# Designing an antibody against a DUF2188 protein

Target, a DUF2188 domain-containing protein from Enterobacterales: MAKPLKKFTVVLNTDRGYYDFQVKAKDHHDAQIAAKENFGHGECDDEDWNASTAVVIVGWPEIWMGD

Starting Fv (heavy chain H: and light chain L:, each numbered sequentially): VH: QVQLVQSGAEVKKPGASVKVSCKASGYTFTHHKLNWMRQAPGQGLEWMGWIKEYKSKPTYADKFQGRVTFTLDTSISTAYMELSRLRSDDTAVYYCARLHPYSSSQNKSYWGQGTLVTVSS VL: DVVMTQSPLSLPVTLGQPASISCRSSQSVQLSKYIDYLHWYLQKPGQSPQLLIYLADNRESGVPDRFSGSGSGTDFTLKISRVEAEDVGVYYCMQSLKPPYTFGQGTKLEIK

Folding the sequences together gives this model.
């Protein structure tokens, strides 16, 4: 039986700065995959990019990130 | 706050060209792609393409390739859409828009107010 | 091109009752298994389109929680739990997976 999707907030440290993504996935590993897809496709328009996961938060809390 | 303000309505004859402006404020203009859509009277929305930073080539929908040109003037935060060889079926409201805020820190979309272009003989 | 097909095209609804709009794409709008590049817009009479739902089920800031999106792959639904007078307008689904970005034909919601 497939696990229900859970809410995660993934903070990525990227070559274009820090980004946060609210995603739904079965676990935190897949949440990171979904966030990187959003960054690559959505923000980078499939141009070359680099990103690493800084933190994965359970849920969709309101967060503030400094610049 | 983010705003997209478009130039005023235009009336053109078949065969002419029209250039619609879209002035952006409240965000870093060169960091986001700007989409152009149109909507013929009583009809649905049609995507025409997008442009971002002057170093990137615009993307045009095939239907408009060869007739439309998108340009940016970053010094005044203004985008332009020029459509040439106008026909009566080009009569529409033309919109510029910032679409798809995928990240939660940039999770709003913004649309210009629209520019009516009427093509009549 | 990805063809987006909405139903119904005309939706008369009694005030305070639920409404449901269907959108089907000719191809999957997923890049991977987790994200559907499918969005819902409302165009109120005389206004520019406004985003309601992005990435299938995420509400845009300021959109009332009576609006919800669901679905995956090729089949999507927008629901309004209780229709209010301000909800009148034309609803569009739209895909942004691959150019040309394409819209559904629109669903005109009216209070009967």
């Amino acid at each position: 039986m497939a696990k229900p999707l859970k809410k995660f907030t993934v903070v990525l440290n990227t070559d274009r700065g820090y980004y946060d993504f609210q995603v739904k996935a079965k676990d935190h590993h897949d949440a990171q995959i979904a966030a990187k897809e959003n960054f690559g496709h959505g923000e980078c328009d499939d141009e070359d990019w680099n990103a690493s996961t800084a933190v994965v938060i359970v849920g969709w809390p309101e967060i503030w990130m400094g610049d | 706050q983010v705003q997209l303000v478009q130039s005023g309505a235009e009336v053109k004859k078949p065969g002419a060209s029209v250039k619609v402006s879209c002035k952006a404020s409240g965000y870093t203009f060169t960091h986001h792609k700007l989409n152009w859509m149109r909507q013929a009277p009583g009809q649905g929305l049609e995507w025409m393409g997008w442009i971002k930073e002057y170093k990137s080539k615009p993307t045009y929908a095939d239907k408009f390739q060869g007739r439309v040109t998108f340009t940016l003037d970053t010094s005044i935060s203004t985008a332009y859409m020029e459509l040439s060889r106008l026909r009566s079926d080009d009569t529409a409201v033309y919109y510029c828009a910032r679409l798809h805020p995928y990240s939660s820190s940039q999770n709003k979309s913004y649309w210009g107010q629209g520019t009516l272009v009427t093509v009549s003989s | 091109d990805v063809v987006m097909t909405q139903s119904p095209l005309s939706l008369p609804v009694t005030l305070g009752q639920p409404a449901s709009i269907s959108c089907r794409s000719s191809q999957s709008v997923q890049l991977s298994k987790y994200i559907d590049y499918l969005h819902w817009y409302l165009q109120k009479p005389g206004q520019s389109p406004q985003l309601l739902i992005y990435l299938a089920d995420n509400r845009e800031s300021g959109v009332p929680d009576r609006f919800s999106g669901s679905g995956s792959g090729t089949d999507f639904t927008l629901k309004i739990s209780r229709v209010e007078a301000e909800d009148v307008g034309v609803y569009y689904c739209m895909q942004s997976l691959k150019p040309p970005y394409t819209f559904g034909q629109g669903t005109k919601l009216e209070i009967k």

All structures and binding changes here are computed predictions, not measurements.

## Variant 1

Problem: Are H:S103E, L:S32K and L:Y34R together predicted to be beneficial, detrimental or neutral?

Solution: Detrimental, so the starting design remains the parent. H:Glu103 loses serine's contact with the target's Phe21 and sits near its Asp20, probably repelling it. L:Lys32 loses a hydrogen bond to target Glu37, although L:Arg34 forms salt bridges with target Asp30 and Glu37.

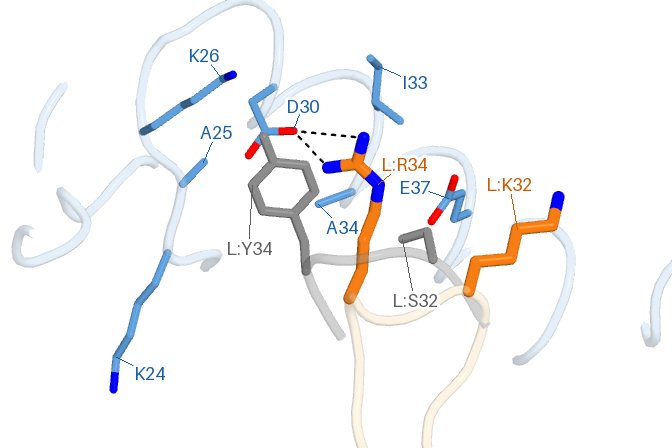
L:Y34R and L:S32K, with old side chains gray, new ones orange, and target residues including Asp30 and Glu37 blue. Here and below, any dashes link polar atoms that lie close in one sampled model; some don't hold up in repeat predictions, and the text doesn't count them.

## Variant 2

Problem: What is the predicted binding outcome of H:K33N with L:I35P?

Solution: A reduction, and the parent stays. H:Asn33 cannot keep lysine's salt bridge to target Asp45. L:Ile35 rests against target Ala34 and Asn38, whereas proline only grazes the latter. Either loss could be responsible.

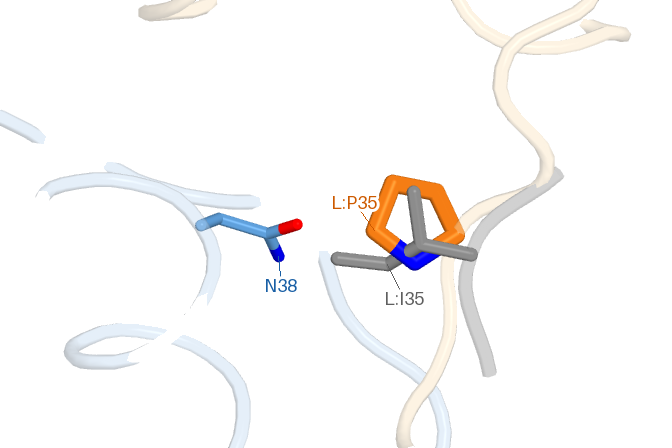
L:I35P beside target Asn38, with the old binder overlaid on the new pose.

## Variant 3

Problem: Would dropping H:Q106R with L:L97T mean missing a better binder?

Solution: No, predicted binding is about the same, so the parent stays. Where glutamine only brushes target Tyr19, H:Arg106 lies against it and hydrogen-bonds to the neighboring Tyr18 backbone. L:Thr97 preserves the backbone bond to target His41.

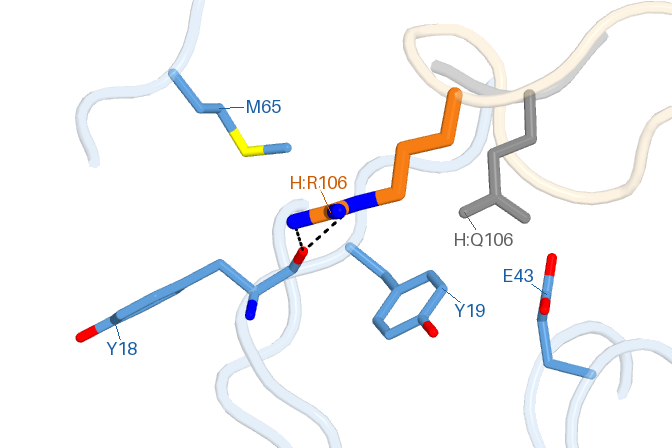
H:Q106R near target Tyr18 and Tyr19.

## Variant 4

Problem: Do H:K33F, H:S103M and H:Q106V hurt binding?

Solution: Yes, predicted binding suffers, and the edits are discarded. H:Phe33 trades the salt bridge with target Asp45 for contact with Gly42, plausibly a poor exchange on an acidic surface. H:Met103 loses target Phe21, and H:Val106 makes no lasting contact.

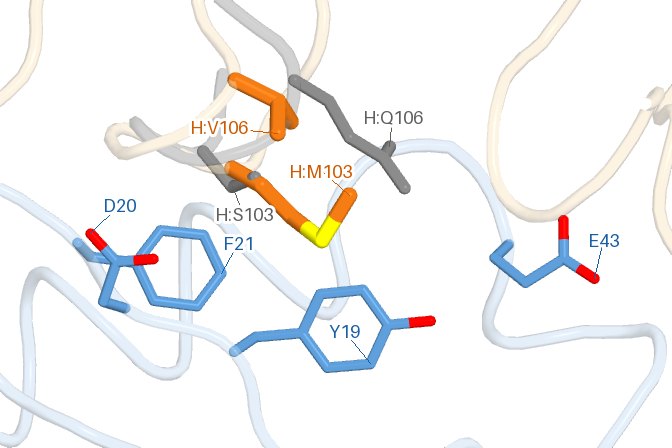
H:S103M and H:Q106V near target Tyr19, Asp20 and Phe21.

## Variant 5

Problem: Would swapping in H:Y102R, H:S105V and L:Y34F improve the parent?

Solution: No, this is a predicted setback and is not kept. H:Arg102 meets target Tyr19 instead of Gly42, and H:Val105 reaches target Glu62. L:Phe34, lacking tyrosine's hydroxyl, loses the hydrogen bond to target Asp30. The antibody also shifts, and H:Ser104 loses its backbone pairing with target Asp20.

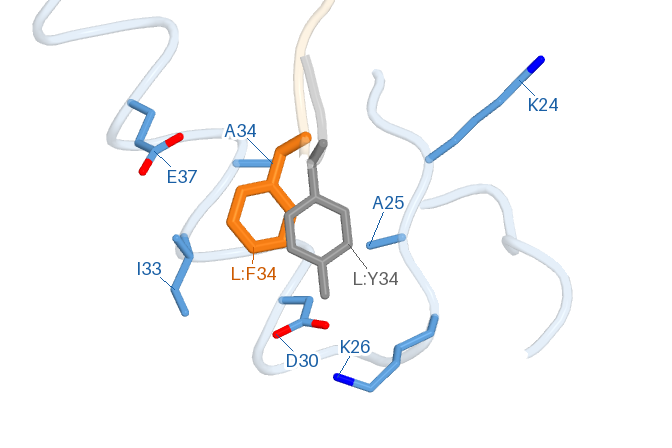
L:Y34F near target Asp30, Ile33 and Ala34.

## Variant 6

Problem: Which label fits L:Y34R with L:N58K: beneficial, detrimental or neutral?

Solution: Neutral in the prediction, so the parent stays. L:Arg34 gives up target Ala25 but gains salt bridges to Asp30 and Glu37. L:Lys58 engages target Gln22 and Trp60, which asparagine only skims. These gains may offset losing the tyrosine.

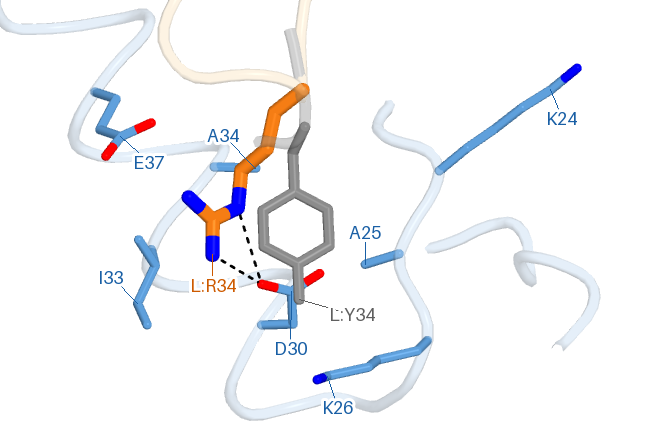
L:Y34R near target Ala25, Asp30 and Glu37.

## Variant 7

Problem: What happens to binding with L:I35V, L:Y37N and L:L97I?

Solution: It is predicted to fall, and the parent stands. L:Val35 recedes from target Ala34 and Asn38. Target His41 loses both the L:Tyr37 ring and the backbone bond from L:Leu97, suggesting that enclosing this histidine matters.

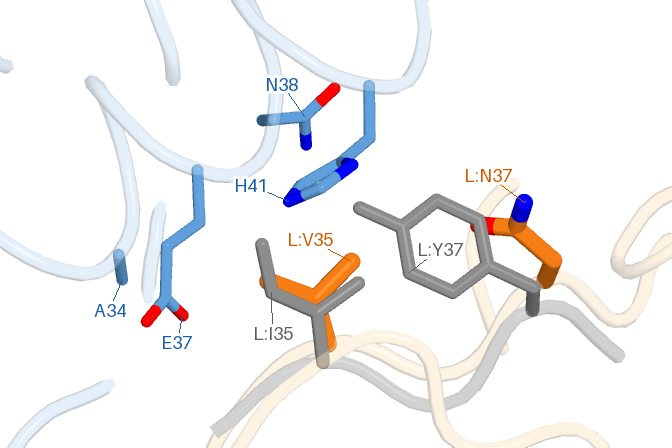
L:I35V and L:Y37N near target Ala34, Asn38 and His41.

## Variant 8

Problem: Would leaving out H:Y54R with H:S104H mean overlooking a better binder?

Solution: Yes, it is predicted to bind better and becomes the parent. H:His104 keeps the backbone pairing with target Asp20, while its side chain bonds to target Gln22 instead of Asp20, perhaps thanks to its longer reach. Neither H:Tyr54 nor H:Arg54 holds a stable contact, but H:Trp50 now meets target Asp45.

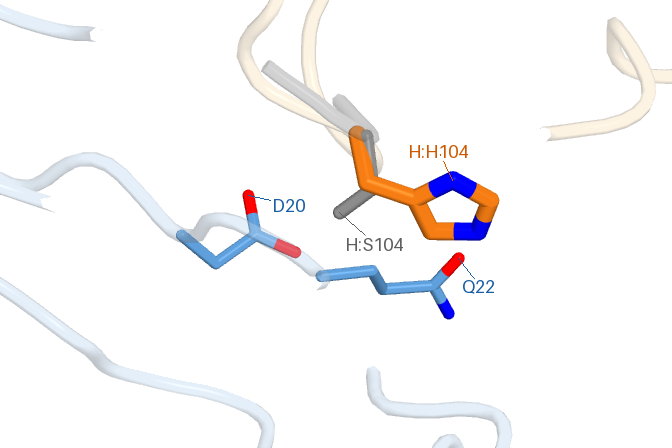
H:S104H beside target Asp20 and Gln22.

## Variant 9

Problem: Before H:K33N, H:W50R and L:Y37Q go on an order sheet, do they harm binding?

Solution: Yes, modelled binding weakens, so they are dropped. H:Asn33 loses the salt bridge to target Asp45, and a replacement from H:Arg50 does not rescue the variant. L:Gln37 still touches target His41 but lacks tyrosine's hydrogen bond to target Glu37.

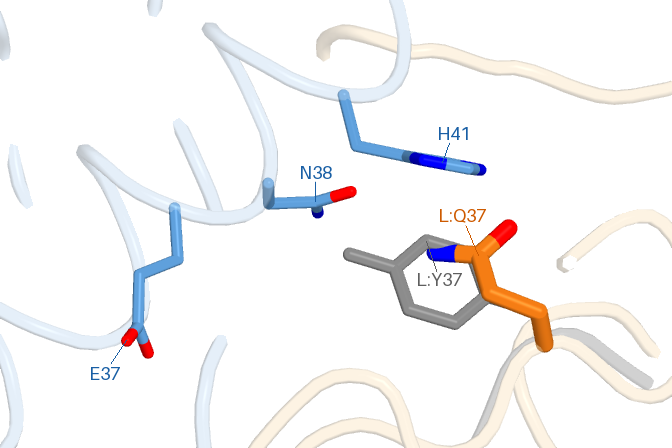
L:Y37Q near target Glu37, Asn38 and His41.

## Variant 10

Problem: Would replacing the parent with the H:H104S, L:I35V variant improve binding?

Solution: No, the prediction is a setback, and the parent stays. H:Ser104 bonds to target Asp20 again in place of Gln22, while L:Val35 keeps target Ala34 but loses Glu37. This fits a preference for histidine, though neither edit is tested alone.

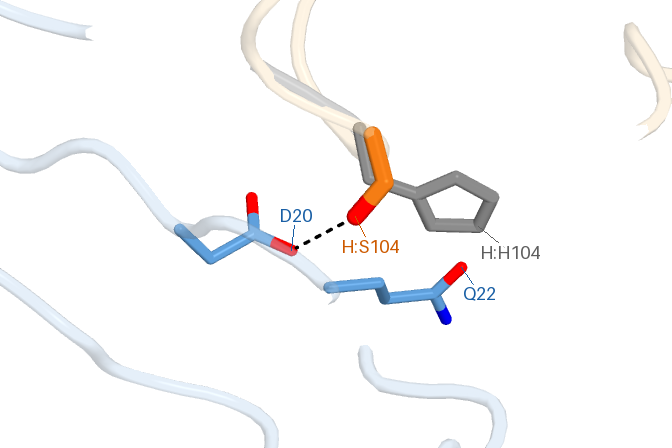
H:H104S beside target Asp20 and Gln22.

## Variant 11

Problem: Is H:H31W with L:N58L beneficial, detrimental or neutral?

Solution: It is predicted to be beneficial and becomes the parent. H:Trp31 leans on target Arg16, where histidine has no stable partner. L:Leu58 turns asparagine's glancing contact with target Trp60 into packing, plausibly because a nonpolar side chain suits that ring. Either edit may contribute.

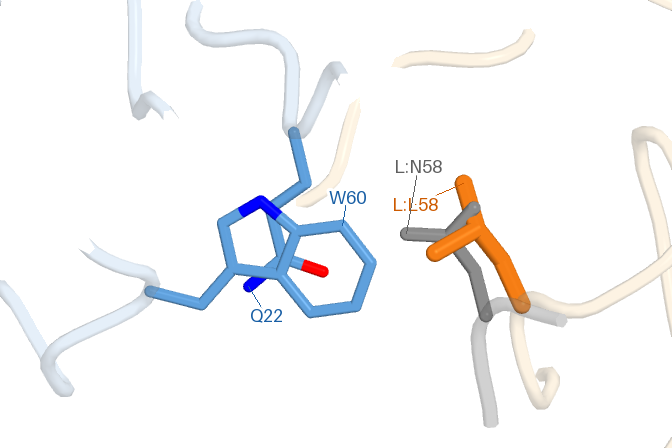
L:N58L beside target Gln22 and Trp60.

## Variant 12

Problem: What binding outcome is expected from H:P101S, L:S96T and L:L97V?

Solution: An improvement, and all three carry forward. H:Ser101 keeps proline's contact with target Glu43, adds a hydrogen bond to it and touches neighboring Gly42, which may explain the gain. L:Thr96 retains the backbone bond to target His41, and L:Val97, like leucine, only grazes that residue.

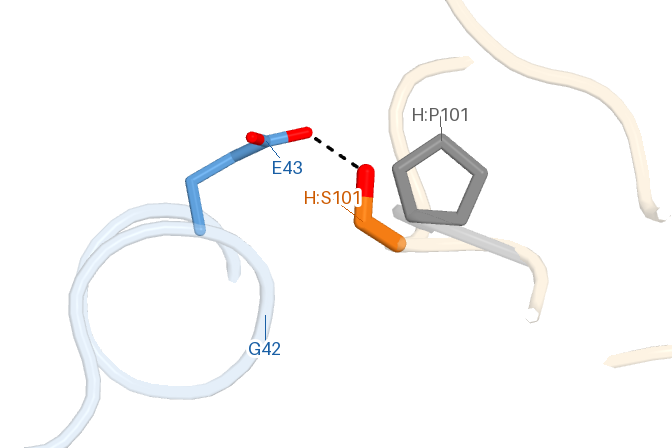
H:P101S beside target Gly42 and Glu43.

## Variant 13

Problem: Would skipping H:R54D, H:S103L and L:T96L cost us a better binder?

Solution: No, drop them, as predicted binding declines sharply. H:Leu103 meets target Tyr19 but loses serine's contacts with Asp20 and Phe21, suggesting that bulk fits poorly here. H:Asp54 turns a like-charge encounter with target Arg16 into a salt bridge, but H:Lys52 loses its bridge to target Glu47. L:Leu96 keeps its backbone bond.

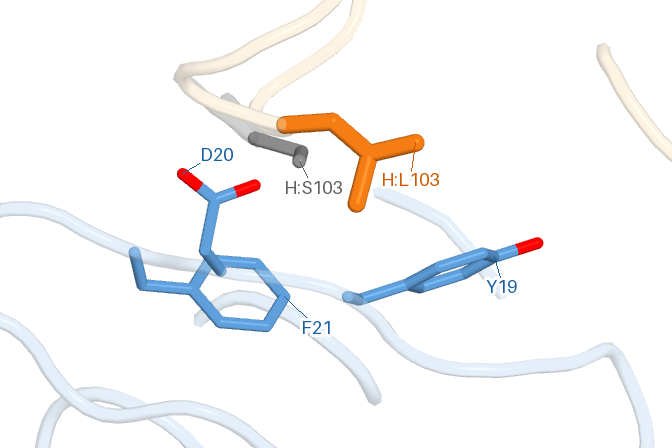
H:S103L near target Tyr19, Asp20 and Phe21.

## Variant 14

Problem: Does H:R54K with H:Q106N hurt binding?

Solution: No, the prediction is essentially neutral, and the parent stays. H:Lys54 no longer crowds target Arg16, while the shorter H:Asn106 lets go of target Tyr18 and Tyr19. H:Ser103 also loses its bonds to target Asp20, so its small size may matter more than those bonds.

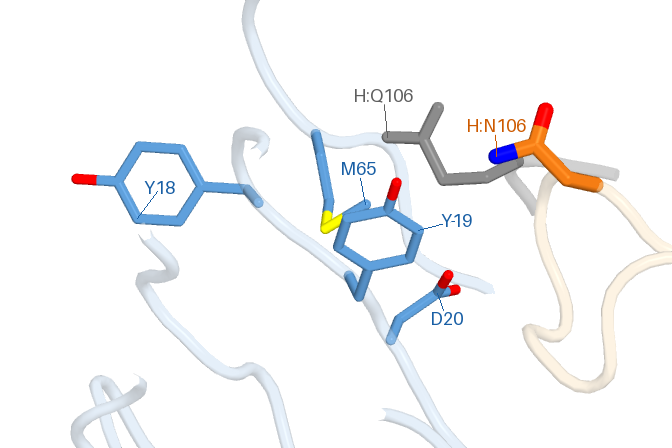
H:Q106N near target Tyr18, Tyr19 and Asp20.

## Variant 15

Problem: Would adopting H:Y102K, L:L31I and L:Y34H improve on the parent?

Solution: No, a large setback is predicted, and the parent stands. H:Lys102 replaces ring packing against target His41 and Gly42 with hydrogen bonds to His41 and Glu43. L:His34 loses target Leu5, Ala25 and the Asp30 hydrogen bond. L:Ile31 keeps leucine's contacts, so the missing tyrosines are the likelier cause.

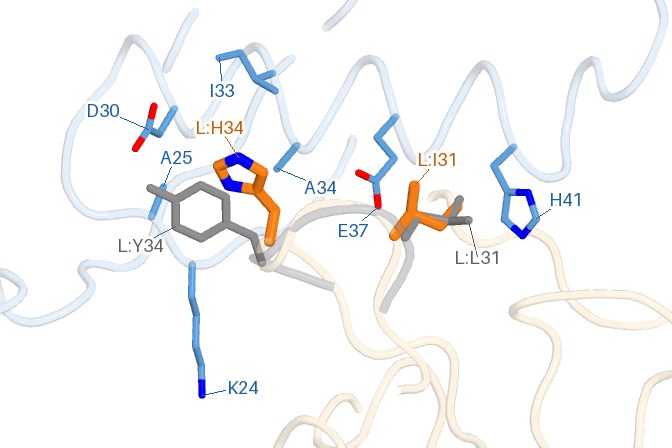
L:Y34H and L:L31I near target Asp30, Glu37 and His41.

## Variant 16

Problem: Should H:R54K with L:I35V be labelled beneficial, detrimental or neutral?

Solution: Neutral, as computed, so the parent stays. H:Lys54 leaves target Arg16 for Glu47. L:Val35 keeps target Asn38 but loses Ala34 and Glu37, a trim that appears tolerable in this pairing.

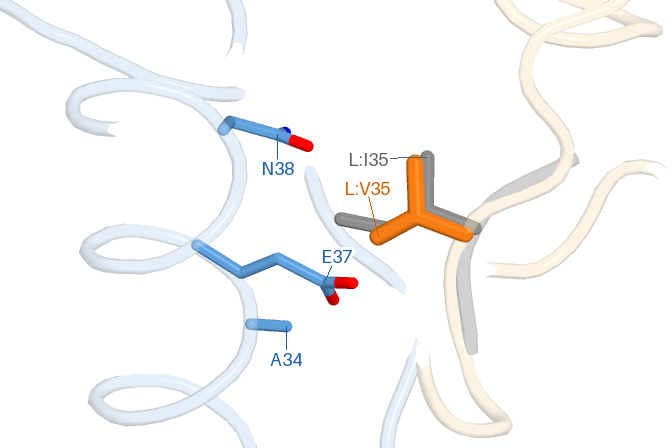
L:I35V near target Ala34, Glu37 and Asn38.

## What this target wants

The best design is variant 12, predicted to bind far better than the start. It carries H:H31W, H:Y54R, H:P101S, H:S104H, L:N58L, L:S96T and L:L97V.

Its sequence: VH: QVQLVQSGAEVKKPGASVKVSCKASGYTFTWHKLNWMRQAPGQGLEWMGWIKERKSKPTYADKFQGRVTFTLDTSISTAYMELSRLRSDDTAVYYCARLHSYSHSQNKSYWGQGTLVTVSS VL: DVVMTQSPLSLPVTLGQPASISCRSSQSVQLSKYIDYLHWYLQKPGQSPQLLIYLADLRESGVPDRFSGSGSGTDFTLKISRVEAEDVGVYYCMQTVKPPYTFGQGTKLEIK

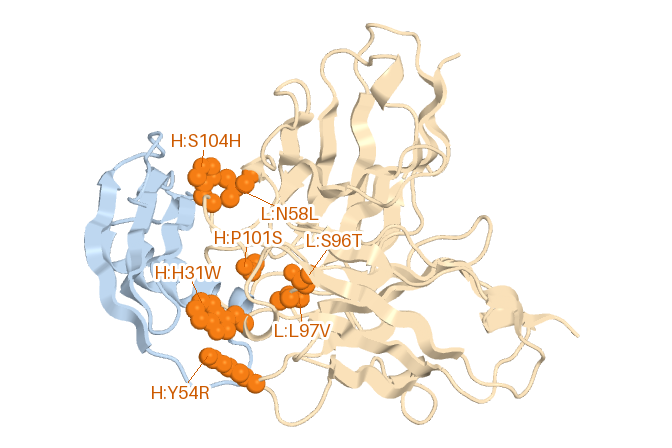
The final complex, with the target pale blue, the binder pale orange and side chains changed from the start as orange spheres.

Because edits always come in groups, individual preferences are inferences. At the target's acidic loop, the predictions favor positive charges and hydrogen-bond donors: H:Lys33 for its Asp45, H:Lys52 for its Glu47 and H:Ser101 for its Glu43. Along the target strand from Asp20 to Gln22, they favor a small H:Ser103 beside H:His104, with the backbone pairing intact.

Around the target's helical stretch from Asp30 to Gly42, they favor the rings of L:Tyr34, L:Tyr37 and H:Tyr102, supported by a branched nonpolar residue such as L:Ile35. Nonpolar L:Leu58 appears to suit target Trp60.

The predictions disfavor variants that remove the charge of H:Lys33, put a bulky or acidic residue in place of H:Ser103, or strip the ring from H:Tyr102 or L:Tyr37, even when new salt bridges form elsewhere.